Designing an antibody against a Corynebacterium SMI1-KNR4 protein

The target is an SMI1-KNR4 cell-wall protein from Corynebacterium, or possibly one domain of it.

Target sequence: MINYEDFVGFDGSDFELGGLSPELLAEGFAFAPDWLPQDFKDFFLDYYSWTVNGTEILPPAPAVVWDNAQMHLFDNFREWYPDREDFYPIAKLNGASYLVFHRKSDGQVECGYYDFTDEAWYGGGPYESFEKWAYALLENKRD

The binder is an antibody Fv, numbered sequentially along each chain.

Starting sequences: VH: EVQLQESGAELMKPGASVKISCKATGYTFTKYYMEWIKQRPGHSLEWIGEIDAGKGYAYYNEKVKGKVTFTADASSNTAYMQLSSLTSEDSAVYYCARKYGALDYWGQGTTLTVSS VL: DIELTQSPATLSVTPGDSVSLSCRASQSVVDSLHWYQQKSHESPRLLIKYASSSASGIPSRFSGSGSGTDFTLSINSVETEDFGVYFCQQSLGSTVTFGGGTKLDIK

Computed backbone of the complex, before any changes:
């Protein structure tokens, strides 16, 4: 339940209002792990994308829908980290750093910034959901 | 010990292209990103971008798209940065640096001078 | 892009003084803030990573603190070898940015 109006005045945030049809969303997510959280899938019913802190959060849409960087990111991530199927890269930051979902052994899914060279969370995470991560950006802002 | 050795200083004319090299020793080159940093005289450091030294995938600062091309040669442990269509604004020292969270090792810098 | 503002631009000190250098981010970088020293005619050297963790081989007189938007590099009892320019750098965003630098002069 991320509301773009809560992020008005956050300079690093730009929502693209609108959304995918349920059919296109299902088509795109068929290429992604089936364990991705429902709140993340539902986000793209209301928003085509979200650019935040210089990173673009996109659905795993197939190329036939539009040409977007998420498909290239996911393919590169799978090539670079083939044994890390417990992770999904939401967006690439820099170096080996990504915004990710991580499925824990108990099946719970956490979200946050992760560096694959350090093998560590940073940026205040992990958070228990995509929504919790998003609103943590507002809580960590100073001024 | 980790060492990054850059190619020597370059004096170039406007409109030309130049290729700067960064040879890595003392660590597994293909396991780390190589970062490229620009510093004009009397200015701060500017991040140009990075390359995955193992797979060769490059990521660029939006401000330098179309100006810069990164490559890497795993057989020689060498990363390259090519600058095209040189202008006086490209005159700077260019550093390569290894990314391990932060930028923990830096090359000695390559001075590029572009003059007409 | 996340802007980093360093202050003061120049700081003149006597060896033995303790100093603090400020870095302020235009938006929260949480703990993804690093500090570098650049001496005249040299490459930058990593001092502090993730706001407060010393890099390998860095003298204990260097320490970092802060989180979010306000960060401090502290030098306890400045030595003559410490003069140079100090840069902060953030790595939270997809575009890496550096501060403008603080020049530490020994006087």
């Amino acid at each position: 339940m991320i509301n773009y109006e809560d992020f008005v005045g956050f300079d690093g945030s730009d929502f693209e209002l609108g959304g995918l049809s349920p059919e296109l969303l299902a088509e795109g997510f068929a290429f992604a792990p089936d364990w991705l959280p429902q709140d993340f899938k539902d986000f793209f019913l209301d928003y085509y994308s979200w650019t935040v802190n210089g990173t673009e959060i996109l659905p795993p849409a197939p190329a036939v829908v539009w040409d977007n960087a998420q498909m290239h990111l996911f393919d590169n991530f799978r090539e670079w980290y083939p044994d890390r199927e417990d992770f999904y890269p939401i967006a690439k930051l820099n170096g080996a750093s990504y915004l990710v979902f991580h499925r824990k052994s108990d099946g719970q899914v956490e979200c946050g910034y992760y560096d694959f060279t350090d093998e560590a969370w940073y940026g205040g995470g992990p958070y228990e959901s995509f929504e919790k991560w998003a609103y943590a950006l507002l809580e960590n802002k100073r001024d | 010990e980790v060492q990054l050795q850059e190619s020597g200083a370059e004096l170039m004319k406007p409109g030309a292209s130049v290729k700067i090299s960064c040879k890595a020793t003392g660590y597994t080159f293909t396991k780390y990103y190589m970062e490229w940093i620009k510093q004009r005289p009397g200015h701060s450091l500017e991040w140009i971008g990075e390359i995955d030294a193992g797979k060769g995938y490059a990521y660029y600062n939006e401000k330098v798209k179309g100006k810069v091309t990164f490559t890497a040669d795993a057989s020689s442990n060498t990363a390259y940065m090519q600058l095209s269509s040189l202008t006086s604004e490209d005159s700077a020292v260019y550093y390569c640096a290894r990314k391990y969270g932060a930028l923990d090792y830096w090359g000695q810098g390559t001075t590029l001078t572009v003059s007409s | 892009d996340i802007e980093l503002t360093q202050s003061p631009a120049t700081l003149s000190v006597t060896p033995g003084d303790s100093v603090s250098l400020s870095c302020r981010a235009s938006q929260s970088v949480v703990d993804s803030l690093h500090w570098y020293q650049q001496k005249s005619h040299e490459s930058p050297r990593l001092l502090i990573k993730y706001a407060s963790s010393s890099a390998s081989g860095i003298p204990s007189r260097f320490s970092g603190s802060g989180s979010g938007t306000d960060f401090t590099l502290s030098i306890n009892s400045v030595e003559t070898e410490d003069f140079g320019v100090y840069f902060c750098q953030q790595s939270l965003g997809s575009t890496v940015t550096f501060g403008g630098g603080t020049k530490l002069d020994i006087k």

The target's site includes a strand and loop from Lys92 to Ala96, a helix bearing Asn76, Glu79 and Trp80, and a stretch from Tyr113 to Gly123. All structures and binding effects here are computed, not measured, and may be mistaken. Each trial is compared with the current lead, initially the starting antibody.

Trial 1. What does heavy-chain Y33N with light-chain D31E do? Tyr33 rests against the target's Lys92, Gly95 and Ala96, while Asp31 hydrogen-bonds to its Gly123 backbone.

Prediction: The pair is expected to reduce affinity and is dropped. No reliable binding arrangement emerges. Losing the broad ring may matter, but either mutation could be responsible.

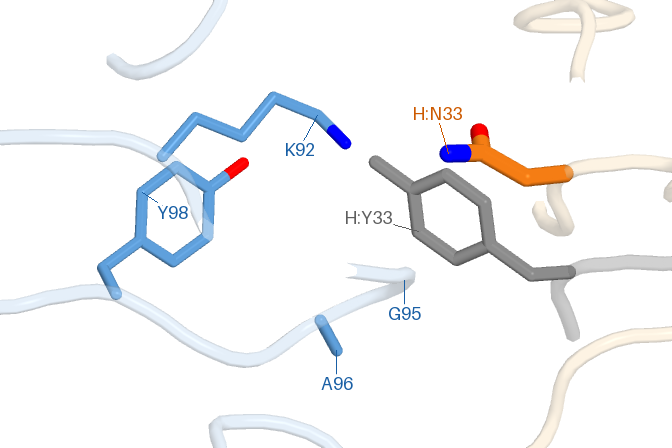
Heavy-chain Y33N near target Lys92, Gly95 and Ala96, with the old side chain gray, the new one orange and target residues blue. Here and below, any dashes link polar atoms that lie close in one sampled model; the text follows the consensus of the predictions, so the two can differ.

Trial 2. How does heavy-chain D52H/Y57F with light-chain L92V fare? The original residues touch the target's Trp80, Asn76 and Tyr113, respectively.

Prediction: Computed affinity falls, so the starting antibody stays. The complex is too uncertain for its contacts to explain why.

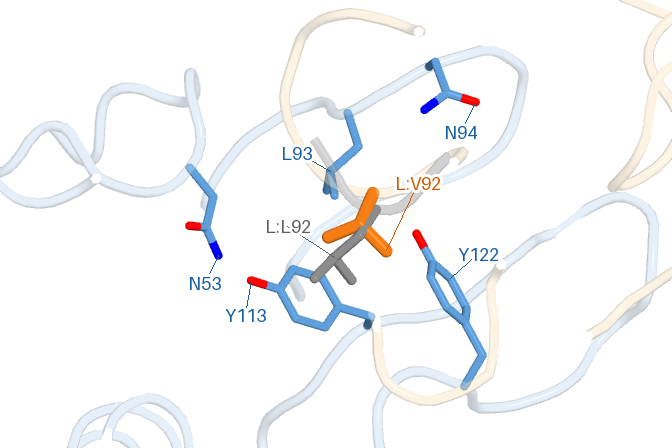
Light-chain L92V, laid onto the earlier design's pose, near target Leu93 and Tyr113.

Trial 3. What follows from light-chain S32F? Ser32 lies against the target's Tyr122.

Prediction: Predicted affinity rises, making this the current lead. Phe32 reaches Leu93 and Tyr113 as well as Tyr122, probably burying a hydrophobic patch that serine leaves open. Heavy-chain Glu35 and Glu50 gain hydrogen bonds to target Asn94, though heavy-chain Lys99 loses its own.

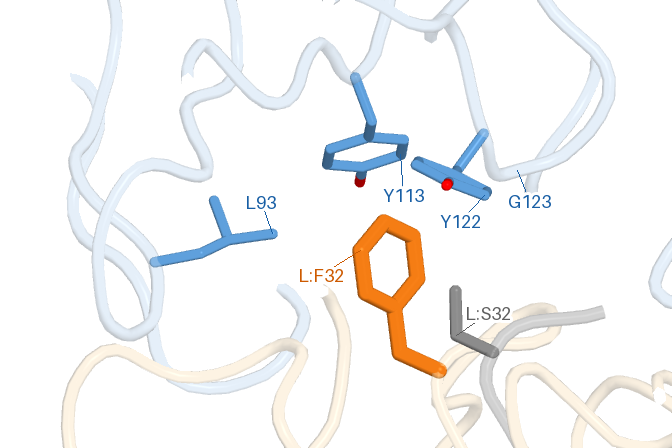
Light-chain S32F beside target Leu93, Tyr113 and Tyr122.

Trial 4. What about heavy-chain Y33W with light-chain Q27L? Tyr33 now contacts the target's Gly95 and Ala96. Gln27 touches its Asp11 and Gly12 and hydrogen-bonds to its Asn53 backbone.

Prediction: Expected affinity is about unchanged, and neither mutation is kept. Trp33 exchanges Ala96 for Lys92, while Leu27 keeps its packing but loses the hydrogen bond. The effects may be small or may cancel.

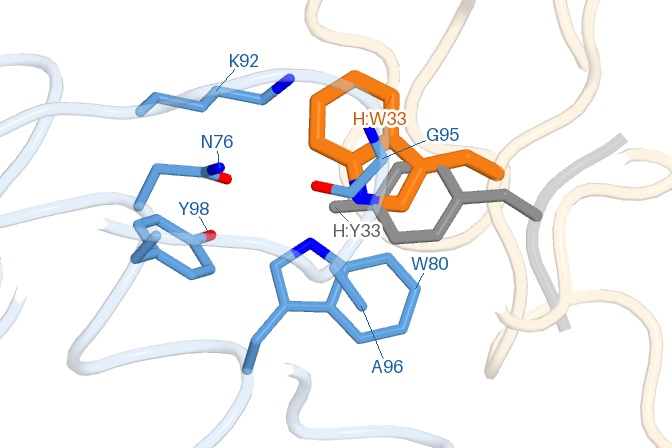
Heavy-chain Y33W near target Lys92, Gly95 and Ala96.

Trial 5. How does heavy-chain Y100H with light-chain D31T compare? Tyr100 leans on the target's Thr117 and Asp118, and Asp31 still bonds to its Gly123 backbone.

Prediction: This combination is expected to enhance affinity, and both mutations carry forward. His100 hydrogen-bonds to Asp118, and Thr31 preserves the backbone bond. Adding a polar partner and removing a negative charge could each suit this acidic target.

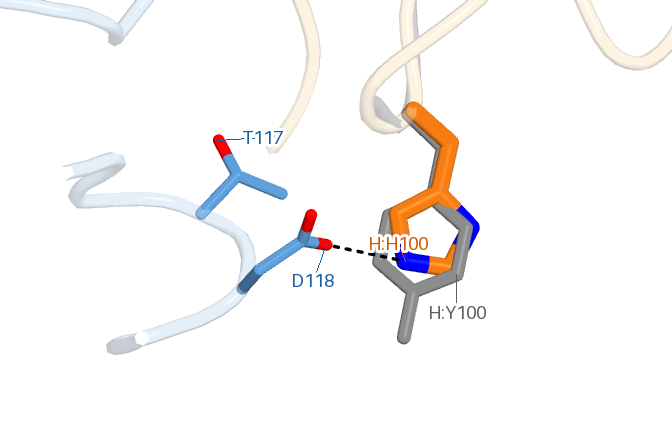
Heavy-chain Y100H beside target Thr117 and Asp118.

Trial 6. What comes of light-chain S28G/Y50E? Ser28 grazes the target's Phe10 and Asn53, and Tyr50 sits against its Tyr122.

Prediction: Predicted affinity falls, leaving the current lead in place. Gly28 gains a backbone hydrogen bond to Asn53, and Glu50 still touches Tyr122. The target's nearby Asp115 and Asp118 may repel the new acid, though the glycine could also contribute.

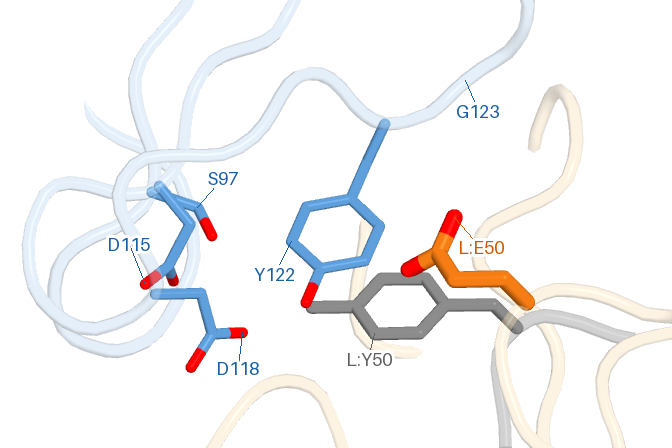
Light-chain Y50E near target Asp115, Asp118 and Tyr122.

Trial 7. What is the effect of light-chain G93S? Gly93 only brushes the target's Asn53, Gly54, Leu93 and Asn94.

Prediction: Modelled affinity rises, and the serine is kept. Its contacts are just as faint and do not explain the gain. Replacing flexible glycine might steady the loop.

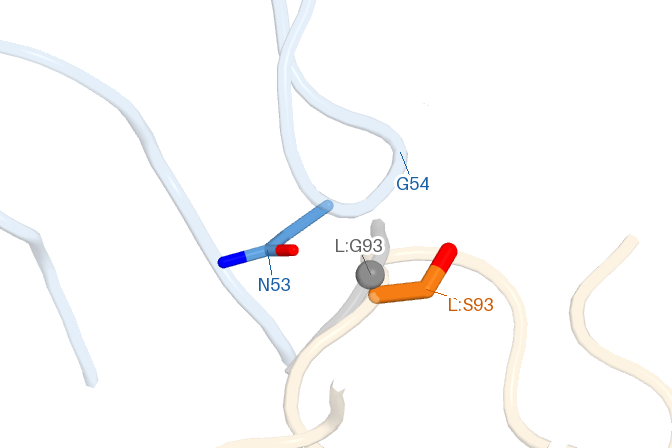
Light-chain G93S near target Asn53 and Gly54.

Trial 8. What happens with heavy-chain Y33W/Y57F/K99D and light-chain S53Q? On the target, Tyr33 covers Lys92, Gly95 and Ala96, Tyr57 bonds to Glu79 and touches Trp80, and Lys99 meets Asn94 and Gly95. Ser53 has no lasting contact.

Prediction: Together they are expected to enhance affinity, and all join the current lead. Trp33 adds Trp80 packing and a hydrogen bond to the Gly95 backbone. Phe57 lies along Asn76, Glu79 and Trp80, while Asp99 and Gln53 scarcely reach the target. Better aromatic packing is plausible, but no single mutation earns the credit, and Y33W brought no net gain alongside Q27L.

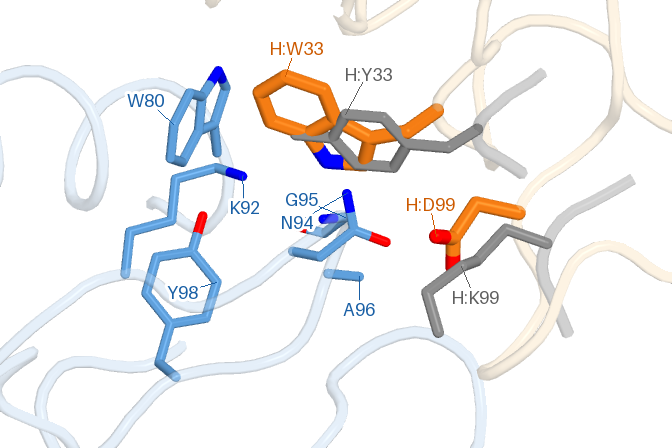
Heavy-chain Y33W/K99D near target Trp80, Lys92, Asn94 and Gly95.

Trial 9. Where does light-chain F32D take the design? Phe32 nestles against the target's Leu93, Tyr113 and Tyr122.

Prediction: Predicted affinity falls sharply, so phenylalanine stays. Asp32 hydrogen-bonds to Tyr122 but abandons Leu93 and Tyr113. Together with the serine result, this suggests the patch needs hydrophobic bulk.

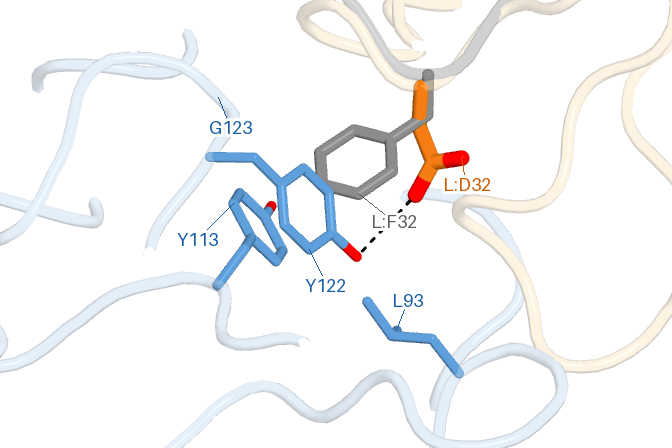
Light-chain F32D beside target Leu93, Tyr113 and Tyr122.

Trial 10. What does heavy-chain E50T/F57K with light-chain Q27H do? Glu50 forms a salt bridge with the target's Lys92 and hydrogen bonds with its Asn94 and Gly95 backbone. Phe57 lines the Trp80 helix, and Gln27 touches target Asp11.

Prediction: The set is expected to reduce affinity greatly and is discarded. His27 gains a bond to the Gly12 backbone, but Thr50 and Lys57 hardly touch the target. Losing both the polar network and the helix packing probably outweighs that gain.

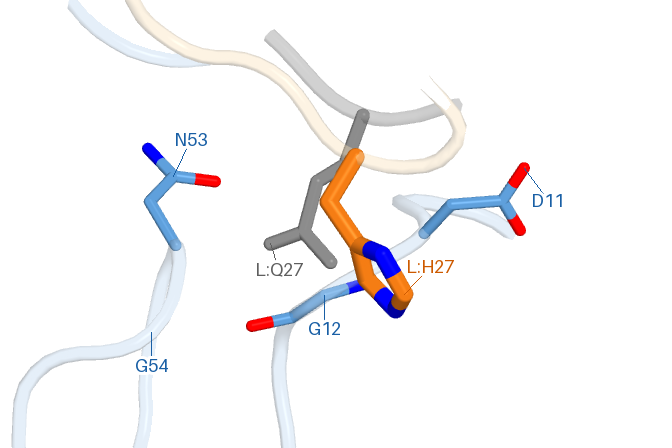
Light-chain Q27H near target Asp11 and Gly12.

Trial 11. How does heavy-chain Y32G with light-chain S91D fare? Tyr32 contacts the target's Thr117, and Ser91 its Asn94.

Prediction: Computed affinity falls, and neither is retained. Gly32 leaves Thr117, and heavy-chain His100 loses its bond to Asp118. Asp91 still meets Asn94, where another acid near heavy-chain Glu35 and Glu50 may be costly.

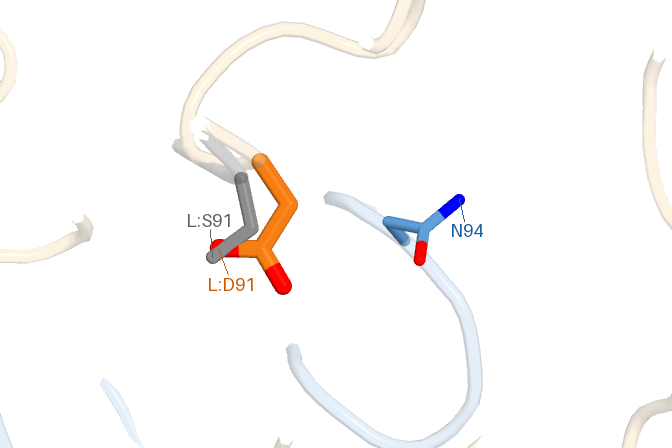
Light-chain S91D beside target Asn94.

Trial 12. What about light-chain V96H? Val96 rests against the target's Asn94.

Prediction: A large drop in predicted affinity keeps valine in place. His96 hydrogen-bonds to Asn94, but heavy-chain Glu35 and Glu50 both lose their bonds to it. The bigger side chain seems to disrupt an established network.

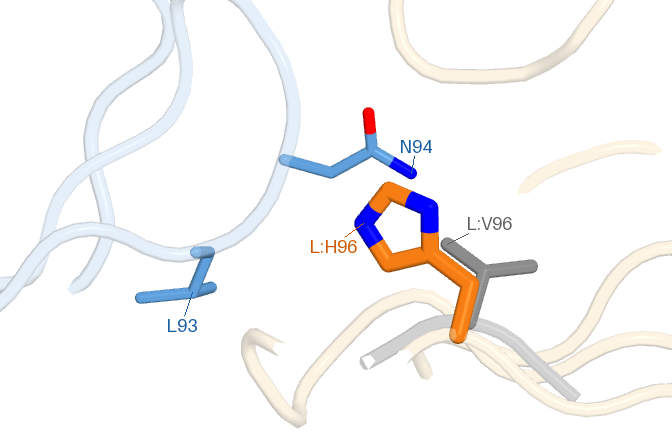
Light-chain V96H beside target Leu93 and Asn94.

Trial 13. What follows from heavy-chain Y32M/D52Q with light-chain Y50Q? Tyr32 touches the target's Thr117, Asp52 hydrogen-bonds to its Trp80, and Tyr50 contacts its Tyr122.

Prediction: Predicted affinity rises, and this becomes the current lead. Met32 only skims Thr117, Gln52 lies against Trp80, and Gln50 keeps Tyr122. Heavy-chain Asp99 now bonds to the target's Ala96 backbone, and the heavy-chain Gly101 backbone to Thr117. Removing two rings may let that loop settle closer.

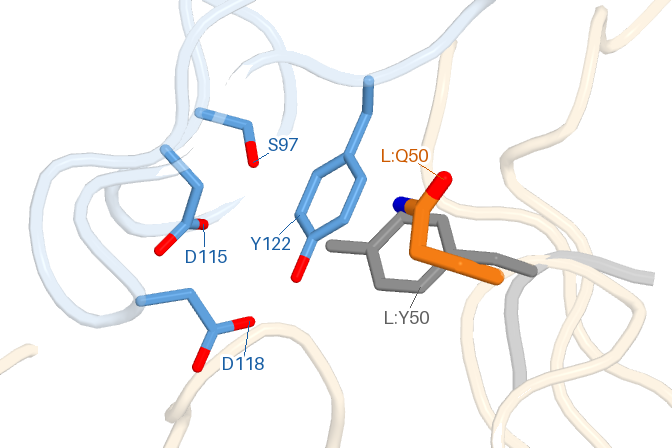
Light-chain Y50Q near target Asp118 and Tyr122.

Trial 14. How does heavy-chain M32Y/F57Y with light-chain V30F/Q50Y compare? On the target, Met32 skims Thr117, Phe57 meets Asn76 and Trp80, Val30 touches Gly123, and Gln50 touches Tyr122.

Prediction: These mutations are expected to reduce affinity substantially, and none is kept. Phe30 adds Tyr113, Leu137 and Asn140, Tyr57 bonds to Glu79, and Tyr32 and Tyr50 resume their old contacts. Yet the recent bonds from heavy-chain Asp99 and Gly101 vanish, suggesting that the added bulk displaces their loop.

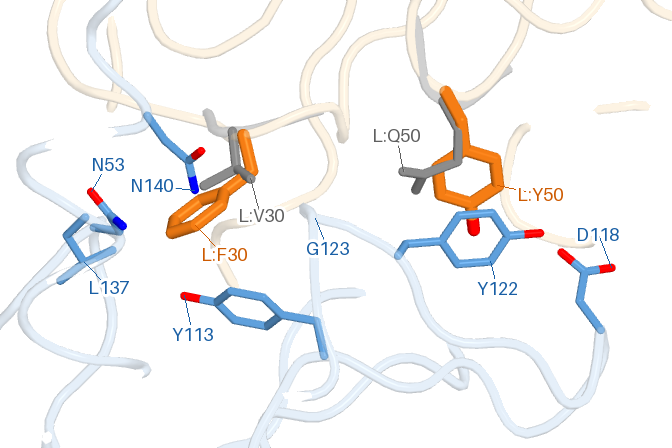
Light-chain V30F/Q50Y near target Tyr113, Tyr122, Gly123, Leu137 and Asn140.

Trial 15. What is the effect of heavy-chain E50N? Glu50 links the target's Lys92, Asn94 and Gly95.

Prediction: Modelled affinity falls, so glutamate remains. Asn50 keeps only the Asn94 bond, and heavy-chain Asp99 loses Gly95 and Ala96. As with threonine, the shorter, neutral side chain apparently cannot replace glutamate's reach and charge.

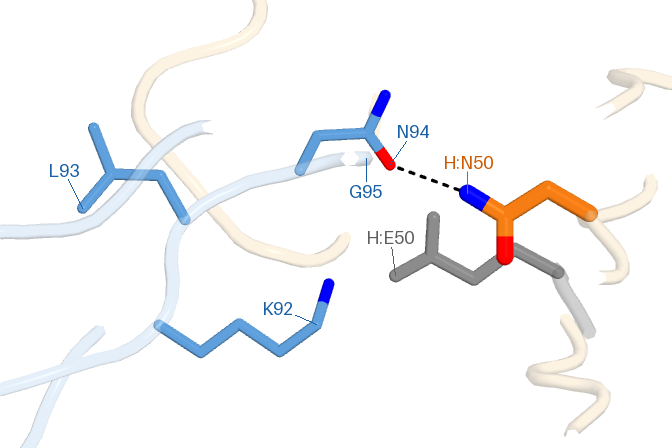
Heavy-chain E50N near target Lys92, Asn94 and Gly95.

The best design comes from trial 13, with predicted affinity far above the start and a confidently modelled interface. It carries heavy-chain Y32M/Y33W/D52Q/Y57F/K99D/Y100H and light-chain D31T/S32F/Y50Q/S53Q/G93S.

Final sequences: VH: EVQLQESGAELMKPGASVKISCKATGYTFTKMWMEWIKQRPGHSLEWIGEIQAGKGFAYYNEKVKGKVTFTADASSNTAYMQLSSLTSEDSAVYYCARDHGALDYWGQGTTLTVSS VL: DIELTQSPATLSVTPGDSVSLSCRASQSVVTFLHWYQQKSHESPRLLIKQASQSASGIPSRFSGSGSGTDFTLSINSVETEDFGVYFCQQSLSSTVTFGGGTKLDIK

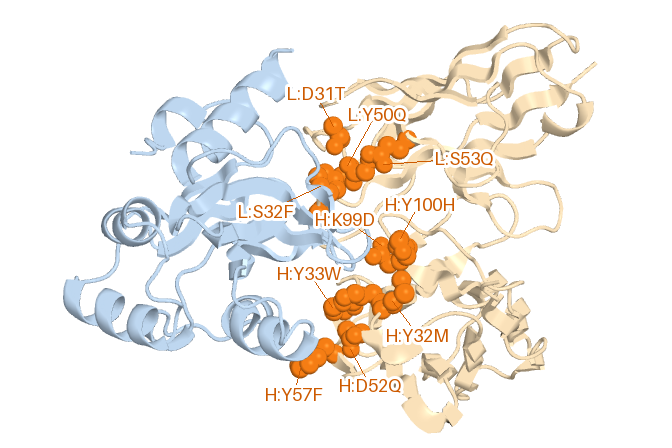
The final complex, with the target pale blue, the binder pale orange and side chains that differ from the start as orange spheres.

The predictions most clearly favor a hydrophobic ring at light-chain 32 against target Leu93, Tyr113 and Tyr122, and glutamate at heavy-chain 50 facing target Lys92 and Asn94. They also favor compact valine at light-chain 96 and serine over glycine at light-chain 93. Combined mutations give weaker support to aromatics at heavy-chain 33 and 57 around target Trp80, histidine at heavy-chain 100 for target Asp118, and neutral polar residues at light-chain 31 and 50.

The predictions argue against an acid at light-chain 32 and, less certainly, at light-chain 50 or 91. They also discourage added bulk that gains local contacts at the expense of the hydrogen bonds to the target's Asn94, Ala96 and Thr117.